# Tuning a Minibinder for a Rhodococcus AbiEi Family Antitoxin

The target was a type IV toxin-antitoxin system AbiEi family antitoxin domain-containing protein from Rhodococcus.

Target sequence: MEEIIRRSEAIRRGLTPSEIRRLVRIGTWTRLSQGIYVPTASYERSDDRTRHAYRARAASANAVKESALSHVSAAVLHGLETWQLPLDAVHLTRNRTGGATRSTARVLHSSRFGEDEVVEIGGVRVLNVARTVVDLAATCRSSTLWSSATTRYATVW

Starting binder: DEEEEELSEEEREELERFKRKIAKSNPDGRKALKELERLLEEENWGESERGRIKRRAFFLLLAYLKNQ

Every structure and every effect on binding described here was predicted by computer, not measured.

## 1. Glutamate 14 to glutamine and tyrosine 64 to tryptophan

Mutating the binder's glutamate 14 to glutamine and tyrosine 64 to tryptophan was predicted to stabilize the complex, and this candidate became the running best. Tyr64, in the binder's third helix, had rested against the target's His78, Leu80 and Val129. Tryptophan kept the nonpolar contacts with Leu80 and Val129 and formed a hydrogen bond to the His78 backbone, a natural role for an indole ring with its NH donor. Position 14, in the first helix, only grazed the target before and after. The contacts pointed toward Trp64, but the two mutations were not separated.

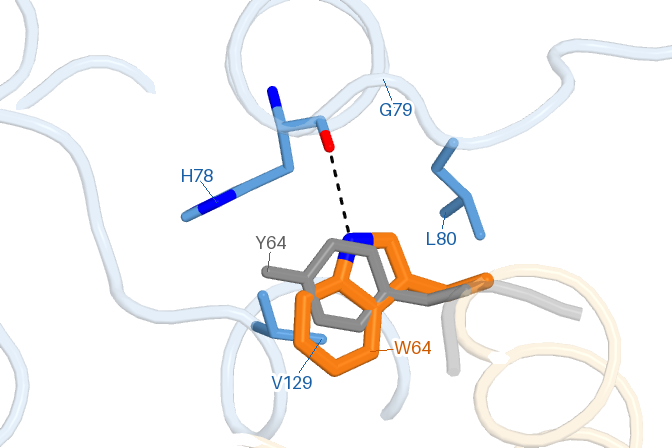
Tyrosine 64 to tryptophan beside the target's His78, Gly79, Leu80 and Val129, with the old side chain gray, the new one orange and target residues blue. Only one of the repeated predictions is pictured each time, with dashes for its possible hydrogen bonds; the text goes by what most predictions agree on, which may be fewer bonds.

## 2. Phenylalanine 59 to tyrosine

With phenylalanine 59 changed to tyrosine, the candidate ranked lower than the running best. Phe59, in the third helix, had nestled among the target's Trp83, Trp146, Ala149 and Tyr153, whereas tyrosine met only Thr150. The binder's neighboring Leu60 also lost the target's Leu136. The added hydroxyl probably fitted poorly in this largely aromatic pocket, and phenylalanine was kept.

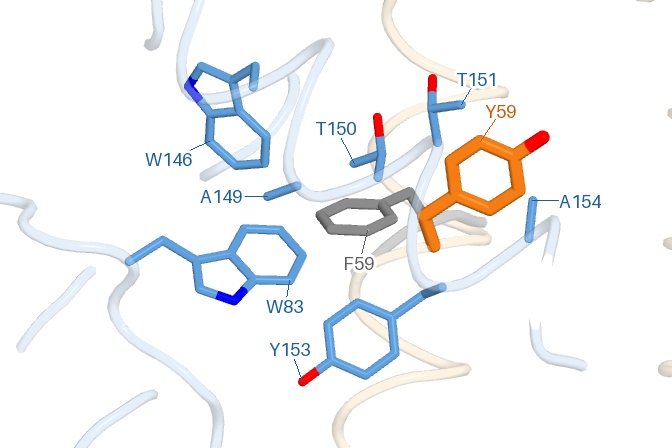
Phenylalanine 59 to tyrosine, with target residues including Trp83, Trp146, Thr150 and Tyr153.

## 3. Leucine 39 to arginine

Replacing leucine 39 with arginine was predicted to stabilize the complex, and the candidate took over as the running best. From the second helix, leucine had touched the target's Ala130, Arg131 and Val134. Arginine still lay along Arg131 and Val134 but also formed a salt bridge with the target's Glu117. Its hydrocarbon stem could stand in for much of the leucine, and the new charge pair apparently outweighed the nearby positive charge of Arg131.

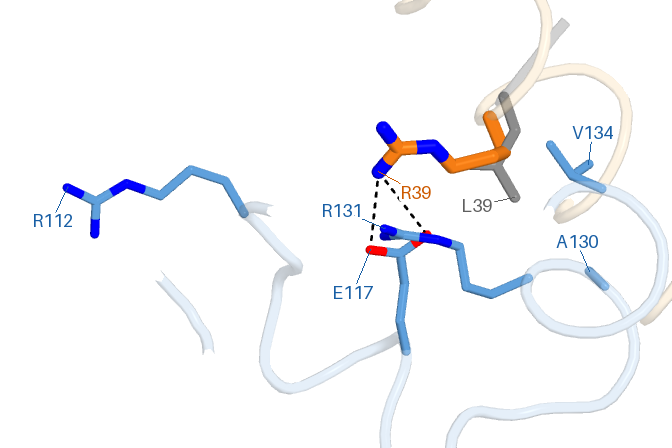
Leucine 39 to arginine among the target's Arg112, Glu117, Ala130, Arg131 and Val134.

## 4. Arginine 39 to glutamine

The candidate carrying arginine 39 to glutamine ranked far lower, so arginine stayed. The salt bridge to the target's Glu117 disappeared, and glutamine only brushed Arg131 and Val134. Shorter and uncharged, it seemed to supply neither the nonpolar surface of leucine nor the reach and charge of arginine.

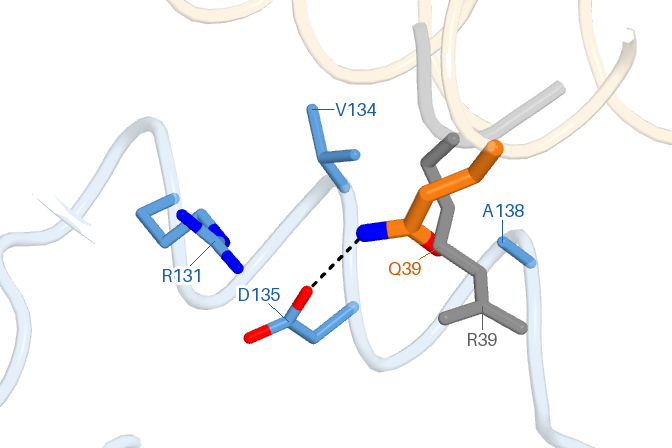
Arginine 39 to glutamine near the target's Arg131, Val134, Asp135 and Ala138, with the old binder superimposed on the new pose.

## 5. Arginine 39 to glutamine and phenylalanine 59 to arginine

Together, arginine 39 to glutamine and phenylalanine 59 to arginine were predicted to destabilize the complex greatly, and neither was adopted. The binder could not be placed reliably, so its new contacts were unknown. The pair removed both the partner of the target's Glu117 and the ring in its aromatic pocket. Because Gln39 alone had already been costly, the share due to Arg59 was unclear.

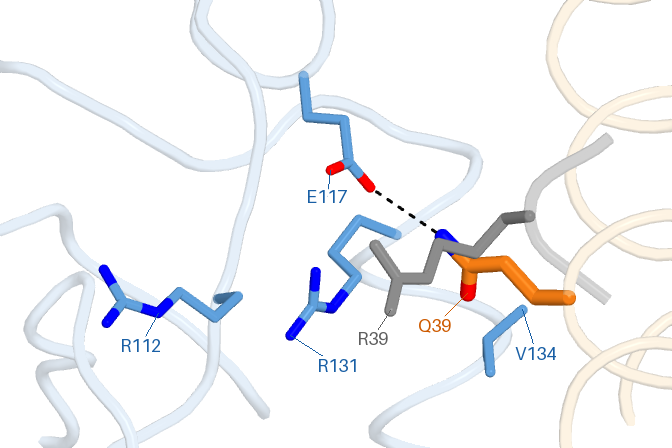
Arginine 39 to glutamine, with the target's Arg112, Glu117, Arg131 and Val134.

## 6. Isoleucine 53 to valine

Shortening isoleucine 53 to valine left the candidate ranked far below the running best. From the third helix, both side chains touched the target's Ala137 and Ala138. Elsewhere, the binder's Leu40 lost the target's Val134, while its Trp45 gained Ala138. These modest shifts did not explain so large a drop. Isoleucine was retained.

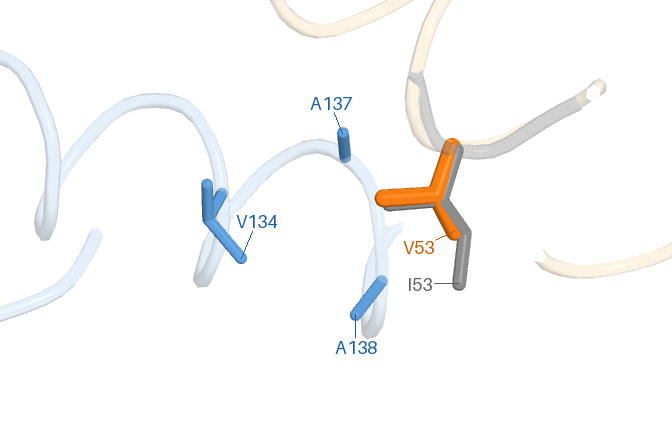
Isoleucine 53 to valine against the target's Val134, Ala137 and Ala138.

## 7. Glutamate 49 to arginine

A large destabilization of the complex was predicted for glutamate 49 to arginine, which was set aside. Glu49, in the third helix, had made no lasting contact with the target, yet the candidate had no dependable docked position. Reversing the charge might have repelled the target's Arg141 or disturbed the binder's own helix, but the contacts gave no answer.

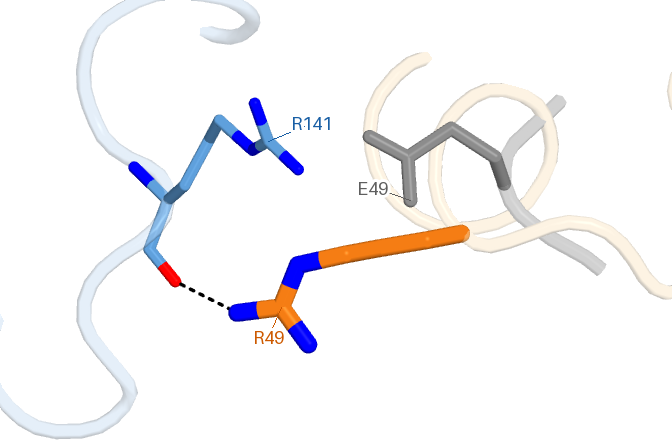
Glutamate 49 to arginine, shown with the target's Arg141.

## 8. Asparagine 67 to aspartate

Asparagine 67 to aspartate also ranked far lower and was not kept. At the end of the third helix, asparagine had lightly touched the target's Glu81, while aspartate made no persistent contact. Trading a neutral hydrogen bond donor for a negative charge plausibly introduced repulsion. Gains elsewhere, including a hydrogen bond from the binder's Arg56 to the target's Cys140 backbone, did not compensate.

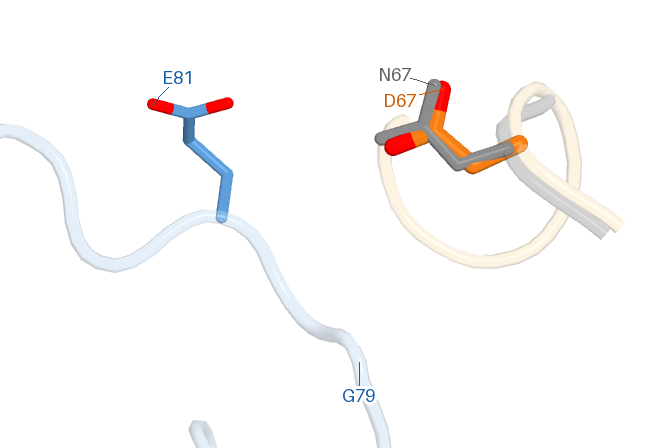
Asparagine 67 to aspartate near the target's Gly79 and Glu81.

## 9. Phenylalanine 59 to tryptophan

Enlarging phenylalanine 59 to tryptophan was predicted to destabilize the complex severely, leaving the running best unchanged. Phenylalanine had by now engaged the target's Trp83, Trp146, Ala149, Thr150, Tyr153 and Trp157, of which tryptophan retained only Tyr153. The binder's Lys21 and Trp64 also lost their hydrogen bonds to the target backbone. The bulkier ring likely could not seat itself, and the disturbance spread along the interface.

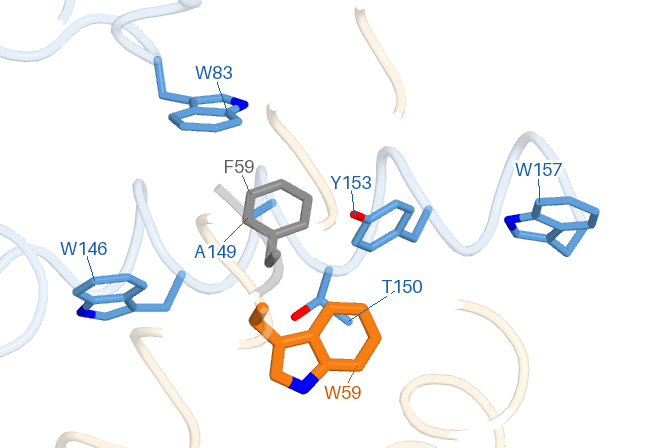
Phenylalanine 59 to tryptophan among the target's Trp83, Trp146, Ala149, Thr150, Tyr153 and Trp157.

## 10. Glutamine 14 to tryptophan

When glutamine 14 became tryptophan, the candidate ranked much lower, and glutamine remained. Gln14 had skimmed the target's Ala154, but tryptophan found no consistent partner. The binder's Lys21 lost its hydrogen bond to the target's Trp157, while its Phe59 and Leu60 lost Trp83 and Leu136, respectively. Bulk at this edge appeared to unsettle the core without adding useful contact.

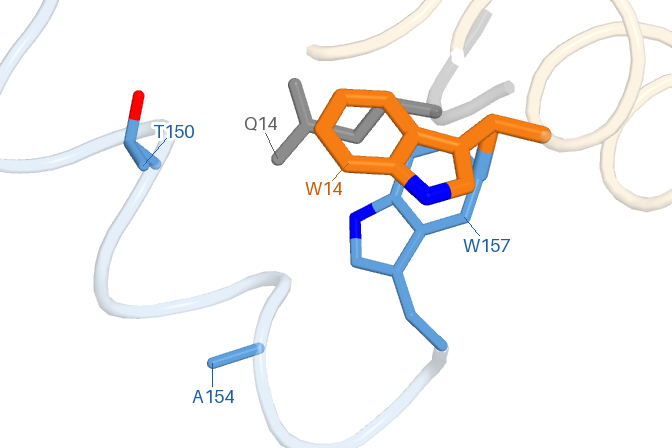
Glutamine 14 to tryptophan near the target's Thr150, Ala154 and Trp157.

## 11. Phenylalanine 59 to leucine

The mutation of phenylalanine 59 to leucine was predicted to destabilize the complex sharply and was dropped. No trustworthy binding arrangement emerged. Leucine is hydrophobic, but it is smaller and lacks the flat ring that had met the target's Trp83, Trp146 and Tyr153. Taken with the tyrosine and tryptophan results, this suggested a pocket selective for the size and shape of phenylalanine.

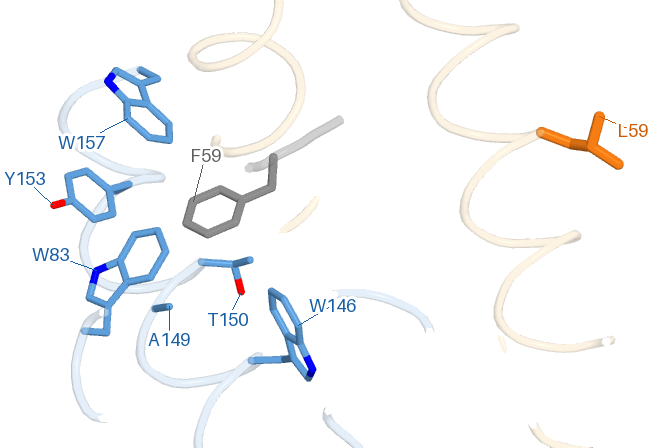
Phenylalanine 59 to leucine among target residues including Trp83, Trp146, Tyr153 and Trp157, with the variant overlaid on the earlier design's pose.

## 12. Glutamine 14 to arginine and lysine 21 to serine

Combining glutamine 14 to arginine with lysine 21 to serine gave a candidate that ranked far lower and was not carried forward. Arg14 reached the target's Trp157, but the short Ser21, also in the first helix, lost the hydrogen bond that lysine had made to that residue's backbone. The binder shifted, with Phe59 leaving the target's Trp83 and Thr150 and Trp64 losing its bond to the target's His78. Either mutation could have been responsible.

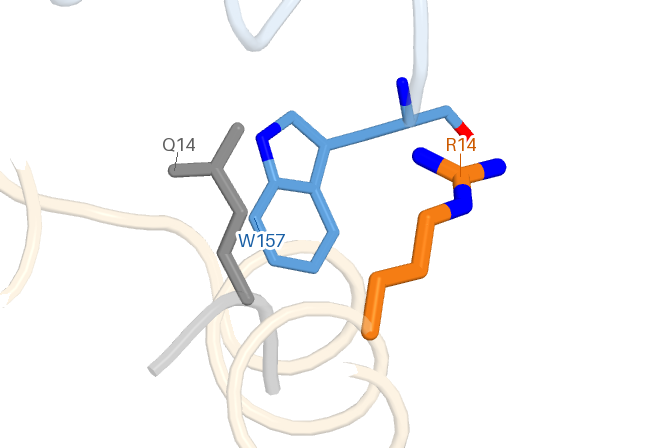
Glutamine 14 to arginine beside the target's Trp157, with the old binder superimposed on the new pose.

## 13. Glutamate 35 to arginine and alanine 63 to lysine

Glutamate 35 to arginine, paired with alanine 63 to lysine, was predicted to destabilize the complex heavily, and the running best stood. The binder's placement became too uncertain to reveal new contacts. Glu35, in the second helix, had lain at the fringe of the target's Asn128 and Ala130, while Ala63, in the third, had fitted against its Trp83 and Trp157. A long, charged lysine may have crowded those rings, though the charge reversal at 35 could also have mattered.

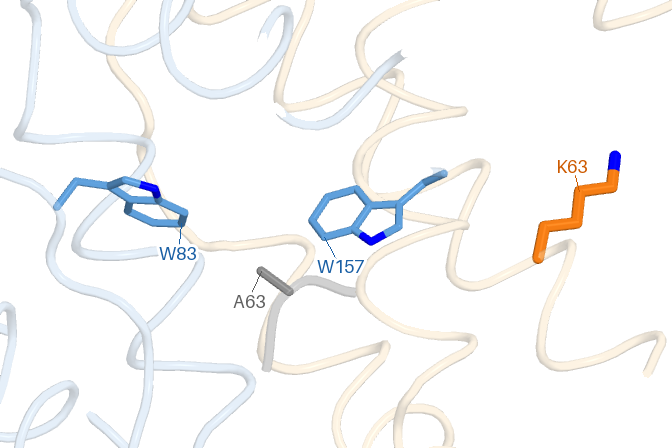
Alanine 63 to lysine by the target's Trp83 and Trp157, with the variant overlaid on the earlier design's pose.

## 14. Leucine 36 to isoleucine

Exchanging leucine 36 for isoleucine ranked higher and gave a new running best. In the second helix, leucine had contacted only the target's Val133, while isoleucine spanned Ala130, Val133 and Val134. Branching closer to the backbone seemed to suit this patch of small nonpolar side chains. The binder's Leu40 and Trp45 gave up Val134, but its Phe18 reached the target's Trp157 and its Arg56 gained a hydrogen bond to the target's Cys140 backbone.

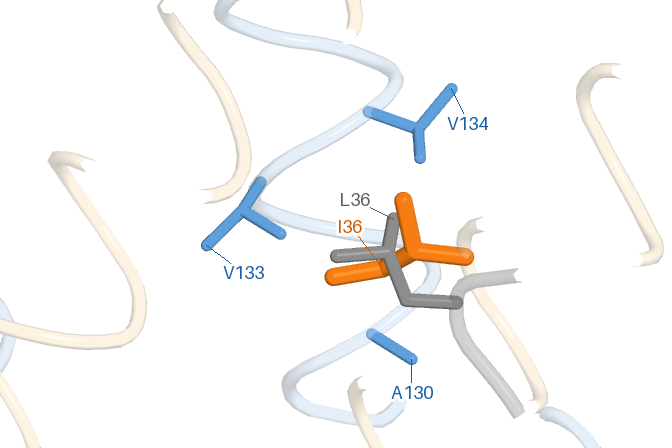
Leucine 36 to isoleucine against the target's Ala130, Val133 and Val134.

## 15. Lysine 66 to arginine

Lysine 66 to arginine was predicted to leave the stability of the complex essentially unchanged, so lysine was kept. Near the end of the third helix, either long, positive side chain lay against the target's Trp157. A distant new hydrogen bond, from the binder's Glu2 to the target's Ser143, brought no evident benefit.

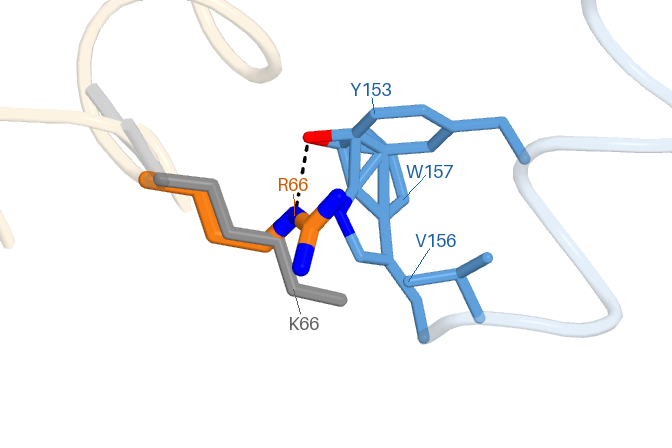
Lysine 66 to arginine near the target's Tyr153, Val156 and Trp157.

## 16. Isoleucine 53 to valine

Made on the binder that now carried Ile36, isoleucine 53 to valine ranked about level with the running best, which stayed in place. Valine again preserved the contacts with the target's Ala137 and Ala138. The same mutation had been very costly alongside Leu36. Broader contact from Ile36 may have made the smaller side chain tolerable, although variability in the predictions could also have contributed.

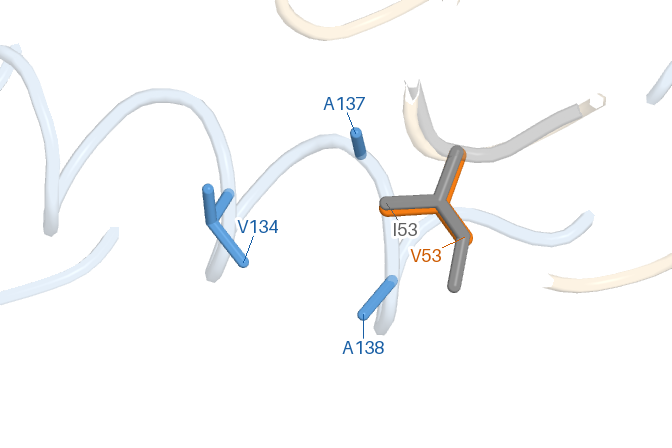
Isoleucine 53 to valine, drawn with the target's Val134, Ala137 and Ala138.

## 17. Isoleucine 53 to phenylalanine

Changing isoleucine 53 to phenylalanine was predicted to destabilize the complex, and isoleucine stayed. The ring kept the target's Ala137 and Ala138 and extended to Val134. However, the binder's Ile36 lost the target's Ala130 and Val133, and its Glu35 lost a hydrogen bond to the target's Asn128 and drew near the like-charged Glu117. The extra bulk probably nudged the second helix out of place.

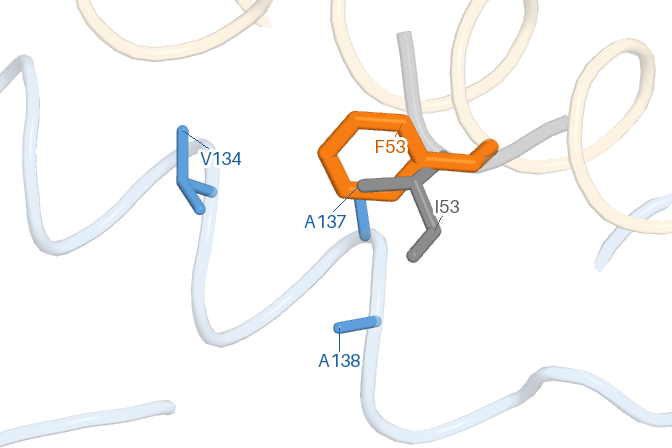
Isoleucine 53 to phenylalanine over the target's Val134, Ala137 and Ala138.

## The overall best and what the target favors

Candidate 14 was the overall best, carrying Gln14, Ile36, Arg39 and Trp64. It ranked far higher than the starting binder, and its interface was predicted with confidence.

Final binder: DEEEEELSEEEREQLERFKRKIAKSNPDGRKALKEIERRLEEENWGESERGRIKRRAFFLLLAWLKNQ

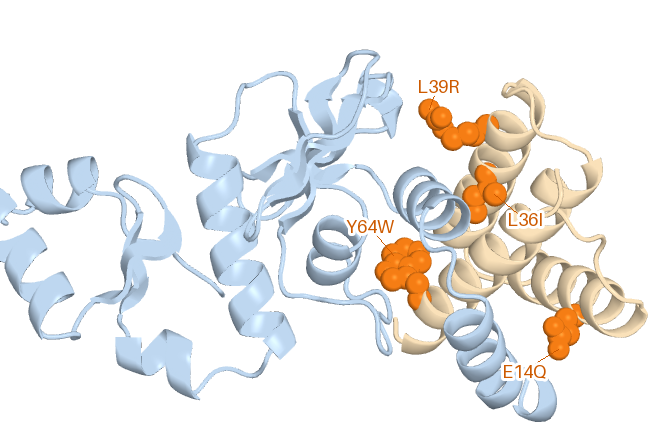
The whole final complex, with the target pale blue, the binder pale orange and side chains that differ from the start as orange spheres.

The predictions favored a closely fitted nonpolar core on the binder's second and third helices. Position 59 was especially selective, preferring phenylalanine in the pocket lined by the target's Trp83, Trp146, Tyr153 and Trp157, with the binder's Leu60 and small Ala63 alongside. Isoleucine at binder positions 36 and 53 covered the target's alanines and valines from Ala130 to Ala138. Valine at 53 was tolerated only with Ile36.

Around that core, the predictions favored side chains that combined surface contact with a polar interaction: Arg39 pairing with the target's Glu117, Arg56 bonding to its Cys140 backbone, and Trp64, introduced together with Gln14, bonding to its His78 backbone. The binder's Lys21 and either lysine or arginine at 66 flanked the target's Trp157, while a neutral Asn67 suited the target's Glu81.

The predictions argued against tyrosine, tryptophan or leucine at binder position 59, large aromatic rings at 14 or 53, glutamine at 39, aspartate at 67 and arginine at 49. Extra hydrophobic bulk was no guarantee of a higher rank, and even positions with little direct contact could not be changed freely.